Client: A tryptophan sits in a loop near several arginines on my target, a glutaredoxin domain-containing protein from Frigidibacter. My binder is an antibody Fv.

Target: MSHNHIELFTTPTCPDCVILKRWLEAQGLVYIERDLRNPGIAEEARRRTGLRIAPITIIDGKALWGPAADQIARLRPLIGVAHAD

Starting design: VH: EVQLQESGPSLVKPSQTLSLTCSVTGDSITDAVWSWIRKFPGNKLEYMGYIFVDGNTYYHPSLKSRISITRDTSKNQYYLQLNSVTTEDTATYYCARNGSNYWGQGTSVTVSS VL: DIVLTQSPATLSVTPGDSVSLSCRASQSVGTSLHWYQQKSHESPRLLIKYASTRASGIPSRFSGSGSGTDFTLSINSVETEDFGMYFCQQDKSDVRTFGGGTKLEIK

A model of the two together, with the target as the first chain:
Amino acid sequence: MSHNHIELFTTPTCPDCVILKRWLEAQGLVYIERDLRNPGIAEEARRRTGLRIAPITIIDGKALWGPAADQIARLRPLIGVAHAD
Amino acid sequence: EVQLQESGPSLVKPSQTLSLTCSVTGDSITDAVWSWIRKFPGNKLEYMGYIFVDGNTYYHPSLKSRISITRDTSKNQYYLQLNSVTTEDTATYYCARNGSNYWGQGTSVTVSS
Amino acid sequence: DIVLTQSPATLSVTPGDSVSLSCRASQSVGTSLHWYQQKSHESPRLLIKYASTRASGIPSRFSGSGSGTDFTLSINSVETEDFGMYFCQQDKSDVRTFGGGTKLEIK
């Protein structure tokens, strides 16, 4: 069981979201997917982060946004720290 | 470990601008949401506003005309500016990372002639 | 603004008693309701997030329950270090608000 508390805010047709989900699953990481097409979920994401555009990753109180490649680069050291636990 | 510390004046005269600094160590301020909260005499707490991960801000509607929250990512600091203060702004001011146990110790500010 | 009404305003108890503190929201906040403790001369301390999840390092004697408009913080077997102020806080709306607090004091 992963001890990273990962939430991934996505839309169904988001190519970067597919890349991120594939990468997280390849790392063996568990995440909770949140669908931004739901107005309640989109408003929650905005309230929590100020962000509106998928993909948005929340991990250990940090919010990552932008293209999947940029988010993956940011995730690698965070996963390494949590995994070293 | 993440640590926050408020700094600024303890006494401000009415009609002046209150300026506070929150210094953050142990975490980058660009990947979380940071807030200013104040506690009035009588133990009432108020969220004044917060700065989002992308640098956009939200301000309590009652303060919107006179509050500014900004950050300097190179110094890992964020700031509160409250214009045109009155004695009703006398409070203890806290900086905090939203939704966490990371709070500053608080700084007491008195607005008085 | 979403108004949070806490009751009672003051709760006088003996260490070892079990207590419940109430927070009622003026409109539904779902589970976006959090509990803080504040002792004299200290900053607020997050106890419970999202109605029922204990924050890291919080003793198991603290628990939270509820959703929508009615929320409860329970302290099983109050200890002397638990006396102080307790606040609920909602972030369902952009105007994040705190309740007026409950003072937990020694009888």

Consultant: All structures and binding effects here are computed, and none has been tested experimentally. H: and L: mark the antibody's heavy and light chains, each numbered sequentially, while target residues have no prefix. Initially, H:D27 and H:D31 form salt bridges with K62, CDR-H2 lies against T49 to L51, and CDR-L3 meets R46 and R47. Each step is compared with the baseline, the best design so far.

Client: Could H:D31W, in CDR-H1, boost binding?

Consultant: No, it is predicted to reduce binding. The aspartate forms salt bridges with K62 and R74. Tryptophan keeps the backbone hydrogen bond to A63 and lies against K62, L64, R74 and L78, but that packing apparently fails to repay the lost charge pairs.

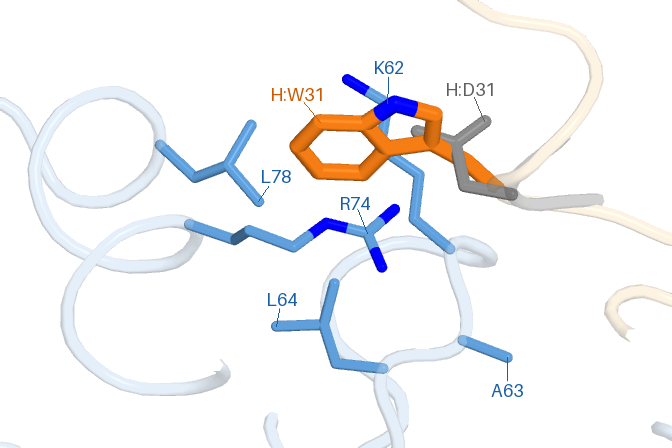
H:D31W with K62, A63, L64, R74 and L78, showing the old side chain in gray, the new in orange and target residues in blue. In every panel, a dashed line is a polar contact in that particular model; the description keeps to bonds found in a majority of the models.

Client: What consequence does L:S93Y have?

Consultant: Predicted binding becomes stronger, and this substitution joins the baseline. Serine and tyrosine both only graze R47 from CDR-L3, so the contacts don't explain the gain.

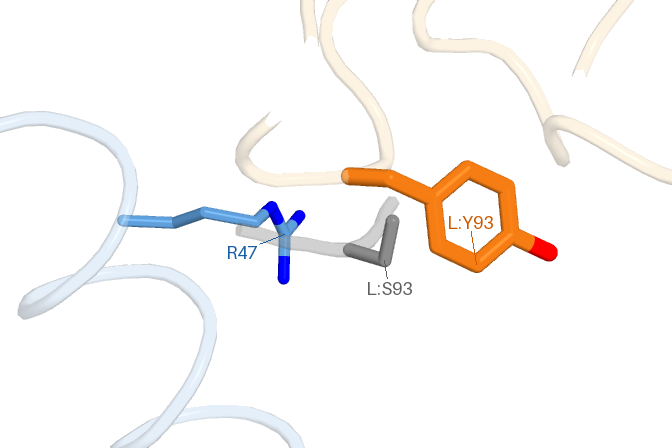
L:S93Y beside target residue R47.

Client: How would you rate L:D94E?

Consultant: Very harmful, according to the prediction. Glutamate keeps this CDR-L3 position's salt bridge to R46 and adds contact with R47. With the charge unchanged, the extra methylene may fit poorly, though the contacts show no clear penalty.

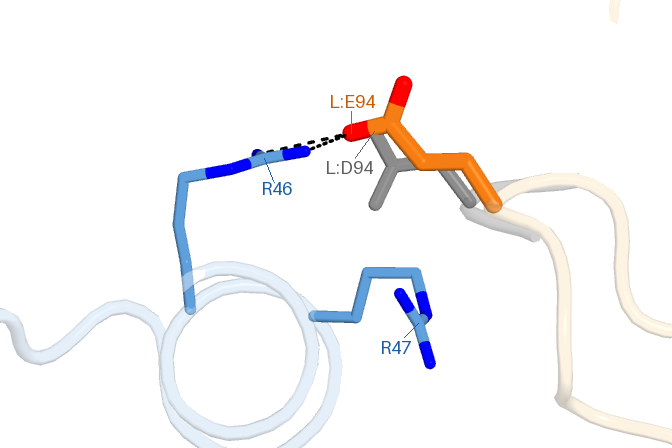
L:D94E with target residues R46 and R47.

Client: Should L:Y93W be considered a gain-of-binding variant?

Consultant: No, it is predicted to lose a great deal of binding. Tyrosine merely brushes R47, and the tryptophan variant cannot be placed reliably on the target. The larger ring may be hard to accommodate, but that is conjecture.

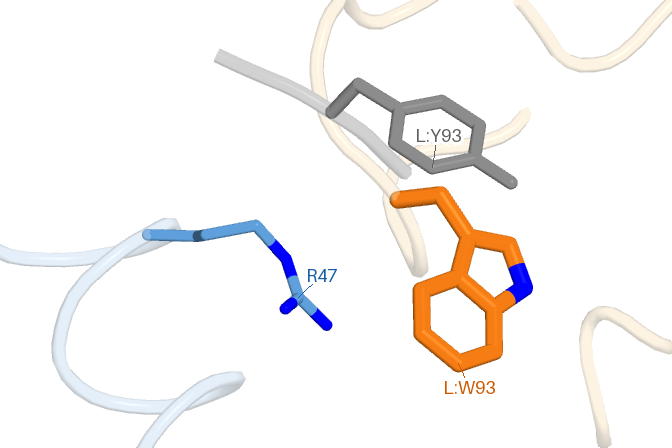
L:Y93W beside target residue R47.

Client: If H:V53A were the only difference from the baseline, would binding remain the same?

Consultant: No, it would be expected to drop sharply. This CDR-H2 valine rests on L51 and shares a backbone hydrogen bond with T49. The alanine variant has no dependable modelled arrangement. Perhaps valine's branched side chain is needed to seat the loop.

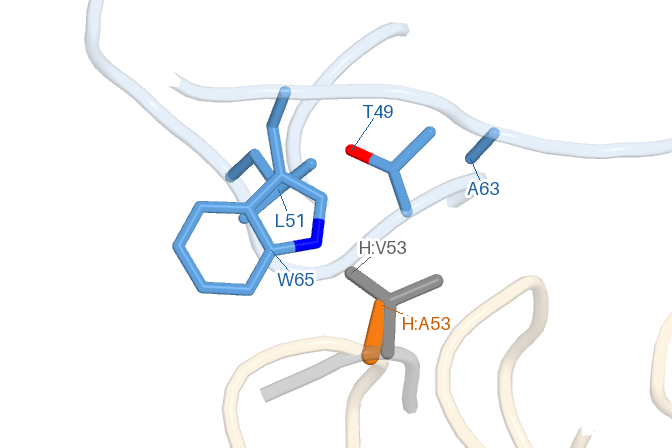
H:V53A with target residues T49, L51, A63 and W65.

Client: Can the L:Y93T variant out-bind the baseline?

Consultant: No, the prediction is roughly a tie, so tyrosine stays. Threonine makes the same glancing contact with R47, which suggests that an aromatic ring is not essential here.

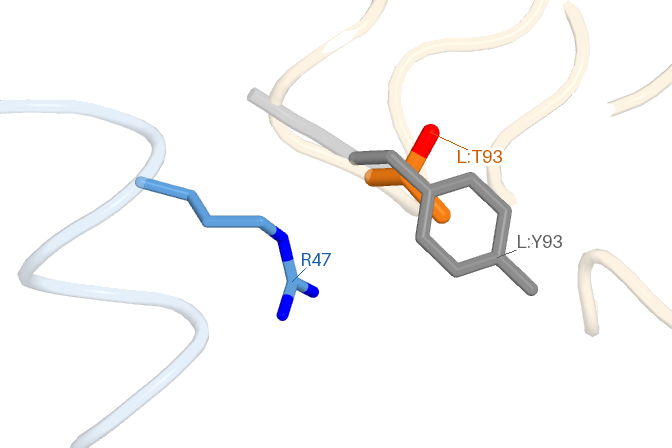
L:Y93T beside target residue R47.

Client: Could H:S28E strengthen binding?

Consultant: No, binding is expected to stay level, and serine remains. It skims K62 from CDR-H1, while glutamate skims both K62 and R74. A negative charge suits those neighbours in principle, but no salt bridge forms.

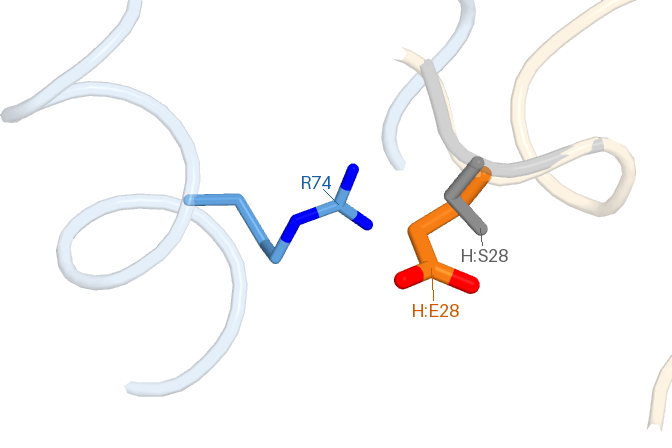
H:S28E beside target residue R74.

Client: What does H:D31L do to binding?

Consultant: Modelled binding becomes weaker. Leucine preserves the aspartate's packing against K62 and L64 and its backbone bond to A63. It gives up the salt bridges to K62 and R74 without gaining a partner, which probably accounts for the loss.

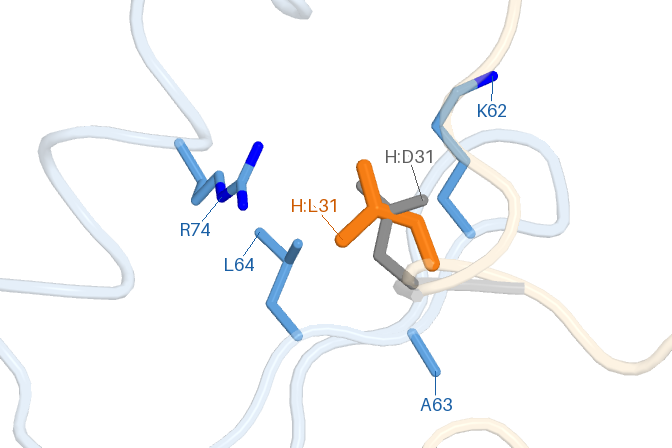
H:D31L with target residues K62, A63, L64 and R74.

Client: Rate H:F52I as a modification.

Consultant: It is predicted to be severely harmful. The CDR-H2 phenylalanine covers T49 and G50, whereas with isoleucine the antibody's placement becomes uncertain. Glycine leaves the backbone exposed, and a flat ring plausibly fits there better than a branched chain.

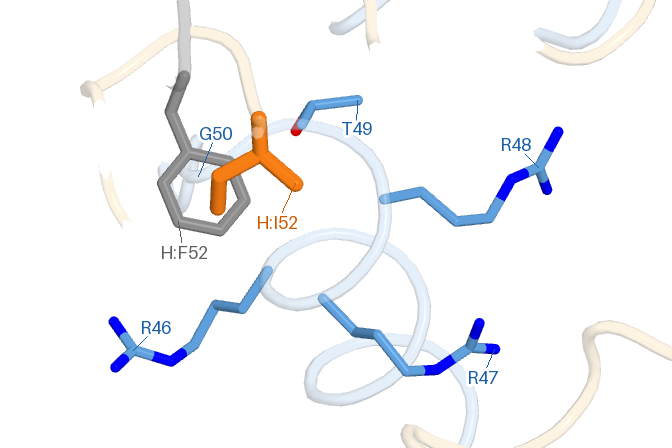
H:F52I with the target stretch from R46 to G50.

Client: Does H:D31Y count as a gain-of-binding variant?

Consultant: Yes, it gains predicted binding and is carried forward. Both salt bridges go, but tyrosine keeps the A63 backbone bond and extends the packing from K62 and L64 to W65 and R74. Elsewhere, H:V53 now meets W65, and H:R97 no longer sits near the like-charged K62. Tryptophan and leucine do not pack against W65, so tyrosine's particular fit may be what outweighs the lost charge.

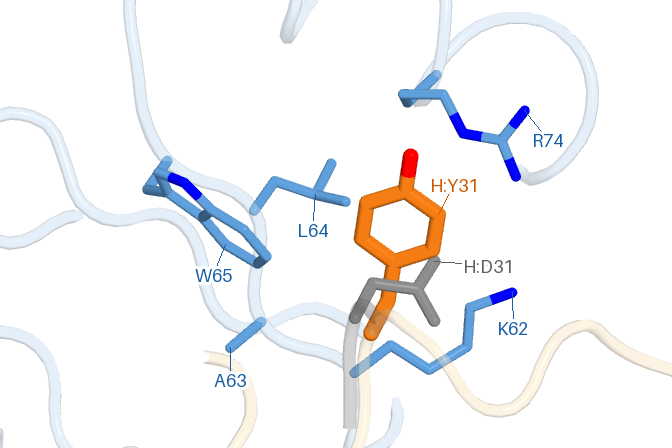
H:D31Y with target residues K62, A63, L64, W65 and R74.

Client: With H:Y31A as the only change, would binding hold steady?

Consultant: No, computed binding falls steeply. Alanine retains the A63 bond and the K62 contact but loses L64, W65 and R74, and H:R97 is again close to K62. The backbone bond seems insufficient without either broad packing or salt bridges.

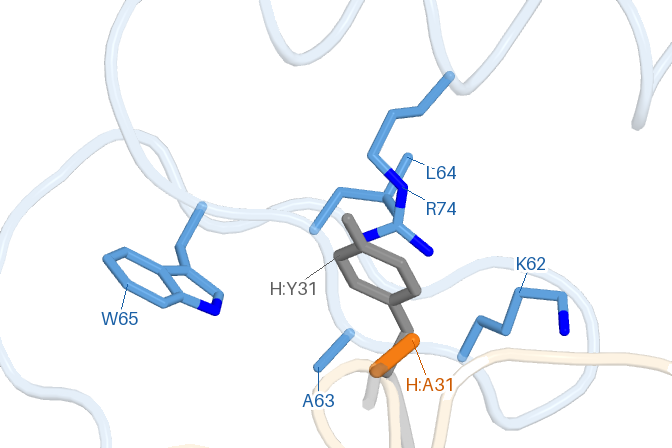
H:Y31A with target residues K62, A63, L64, W65 and R74.

Client: Can H:D54T out-bind the baseline?

Consultant: Yes, it is predicted to, and this step sets a new baseline. In CDR-H2, aspartate only grazes G50, while threonine lightly touches T49, G50 and L51. Removing a charge beside this uncharged stretch may lower the cost of shedding water, but such faint contacts cannot settle the reason.

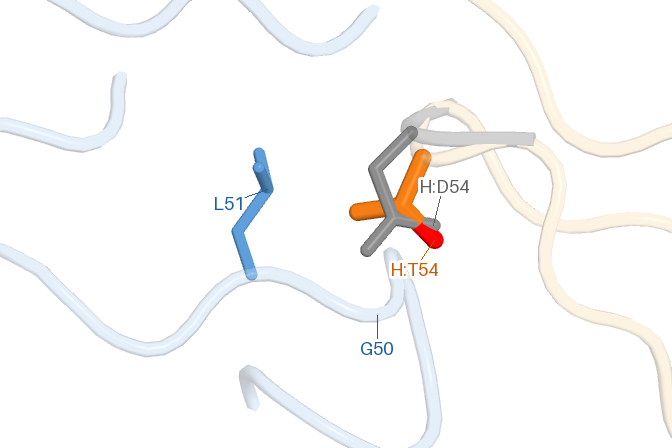
H:D54T with target residues G50 and L51.

Client: Could H:A32S improve binding?

Consultant: No, predicted binding stays level, so alanine is kept. It scarcely reaches G61 from CDR-H1, whereas serine hydrogen-bonds to that residue's backbone. However, H:D27 loses its packing against K62, and H:R97 comes near that lysine's positive charge, so the effects may cancel.

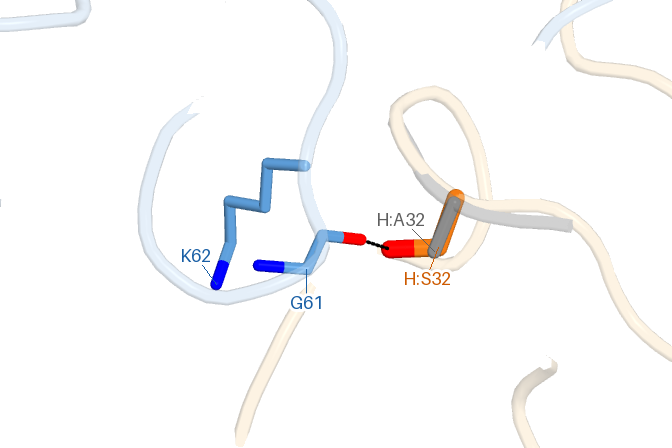
H:A32S with target residues G61 and K62.

Client: What follows from H:V53L?

Consultant: Predicted binding becomes much weaker. Valine contacts L51 and W65 and makes the backbone bond to T49. Leucine lies against T49, A63 and W65, but loses both that bond and L51. Its extra length probably shifts the loop out of position.

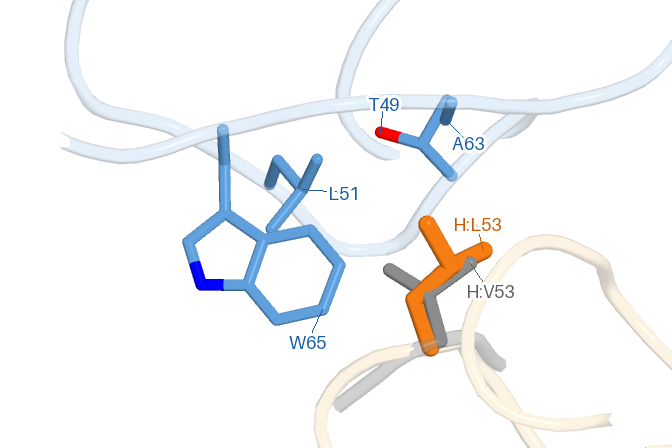
H:V53L with target residues T49, L51, A63 and W65.

Client: How does H:F52W rate?

Consultant: Neutral, as modelled, and phenylalanine stays. Tryptophan also covers T49 and G50, adding a hydrogen bond to the R47 backbone with no evident benefit. Alongside the isoleucine result, this suggests that the aromatic face is what counts.

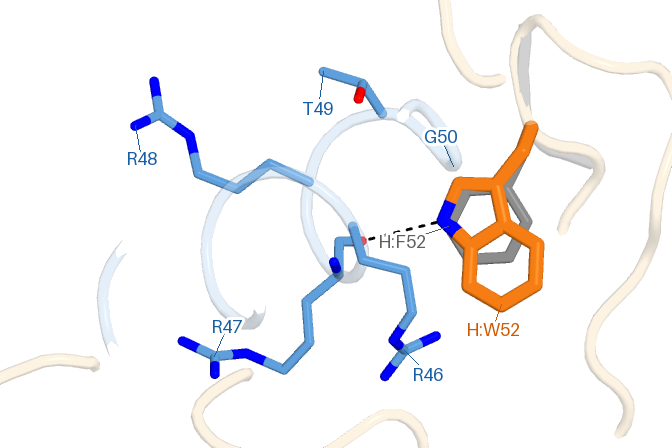
H:F52W with the target stretch from R46 to G50.

Client: Is L:K92H a gain-of-binding variant?

Consultant: No, the expected effect is neutral, so lysine remains. Histidine keeps the hydrogen bond from the CDR-L3 backbone to R47 and removes a positive charge beside that arginine. The repulsion apparently costs little.

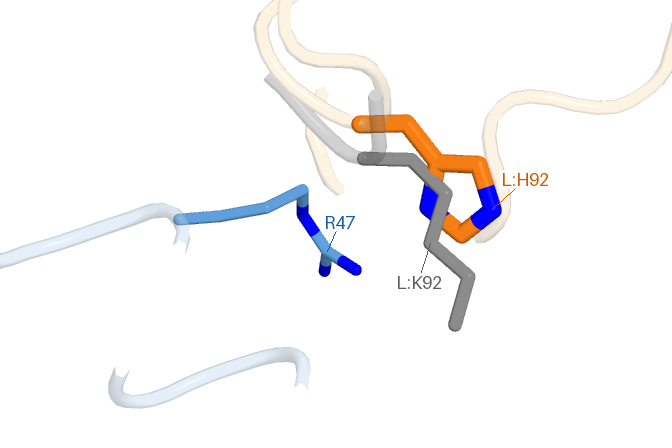
L:K92H beside target residue R47.

Client: Which design is best overall?

Consultant: The one carrying H:D31Y/H:D54T/L:S93Y. It is predicted to bind far better than the starting design, and its interface is modelled with confidence.

Final design: VH: EVQLQESGPSLVKPSQTLSLTCSVTGDSITYAVWSWIRKFPGNKLEYMGYIFVTGNTYYHPSLKSRISITRDTSKNQYYLQLNSVTTEDTATYYCARNGSNYWGQGTSVTVSS VL: DIVLTQSPATLSVTPGDSVSLSCRASQSVGTSLHWYQQKSHESPRLLIKYASTRASGIPSRFSGSGSGTDFTLSINSVETEDFGMYFCQQDKYDVRTFGGGTKLEIK

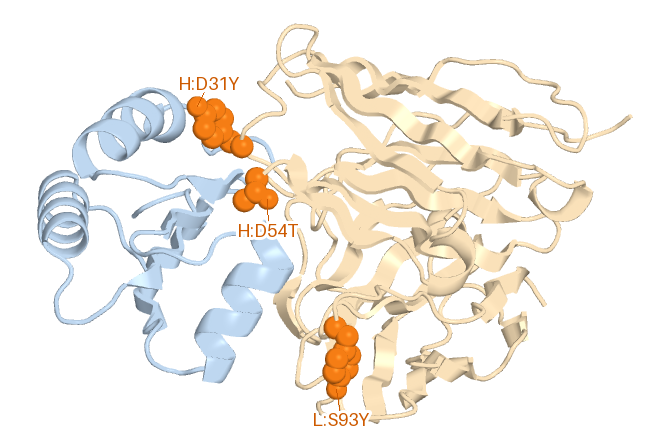
The final complex, with the target in pale blue, the binder in pale orange and the side chains of H:D31Y/H:D54T/L:S93Y as orange spheres.

Client: So what does this target want from a binder?

Consultant: The predictions favor close shape matching at three heavy-chain positions. H:31 does best with tyrosine, spread across K62, L64, W65 and R74 while its backbone bonds to A63. H:52 wants an aromatic ring over T49 and G50, either phenylalanine or tryptophan. H:53 wants a valine-sized side chain that meets L51 and W65 and preserves the T49 backbone bond.

Around them, the models favor aspartate at L:94 opposite R46, threonine over aspartate at H:54, and tyrosine or threonine at L:93. H:D27 against K62, H:V33 against T49 and H:R97 against D60 and G61 also support the modelled interface, though no step varies them.

The predictions argue against alanine, leucine or tryptophan at H:31, isoleucine at H:52, shrinking or enlarging H:53, tryptophan at L:93 and lengthening L:94. Although the site is rich in positive charge, adding an acid at H:28 or removing the lysine at L:92 brings no predicted gain.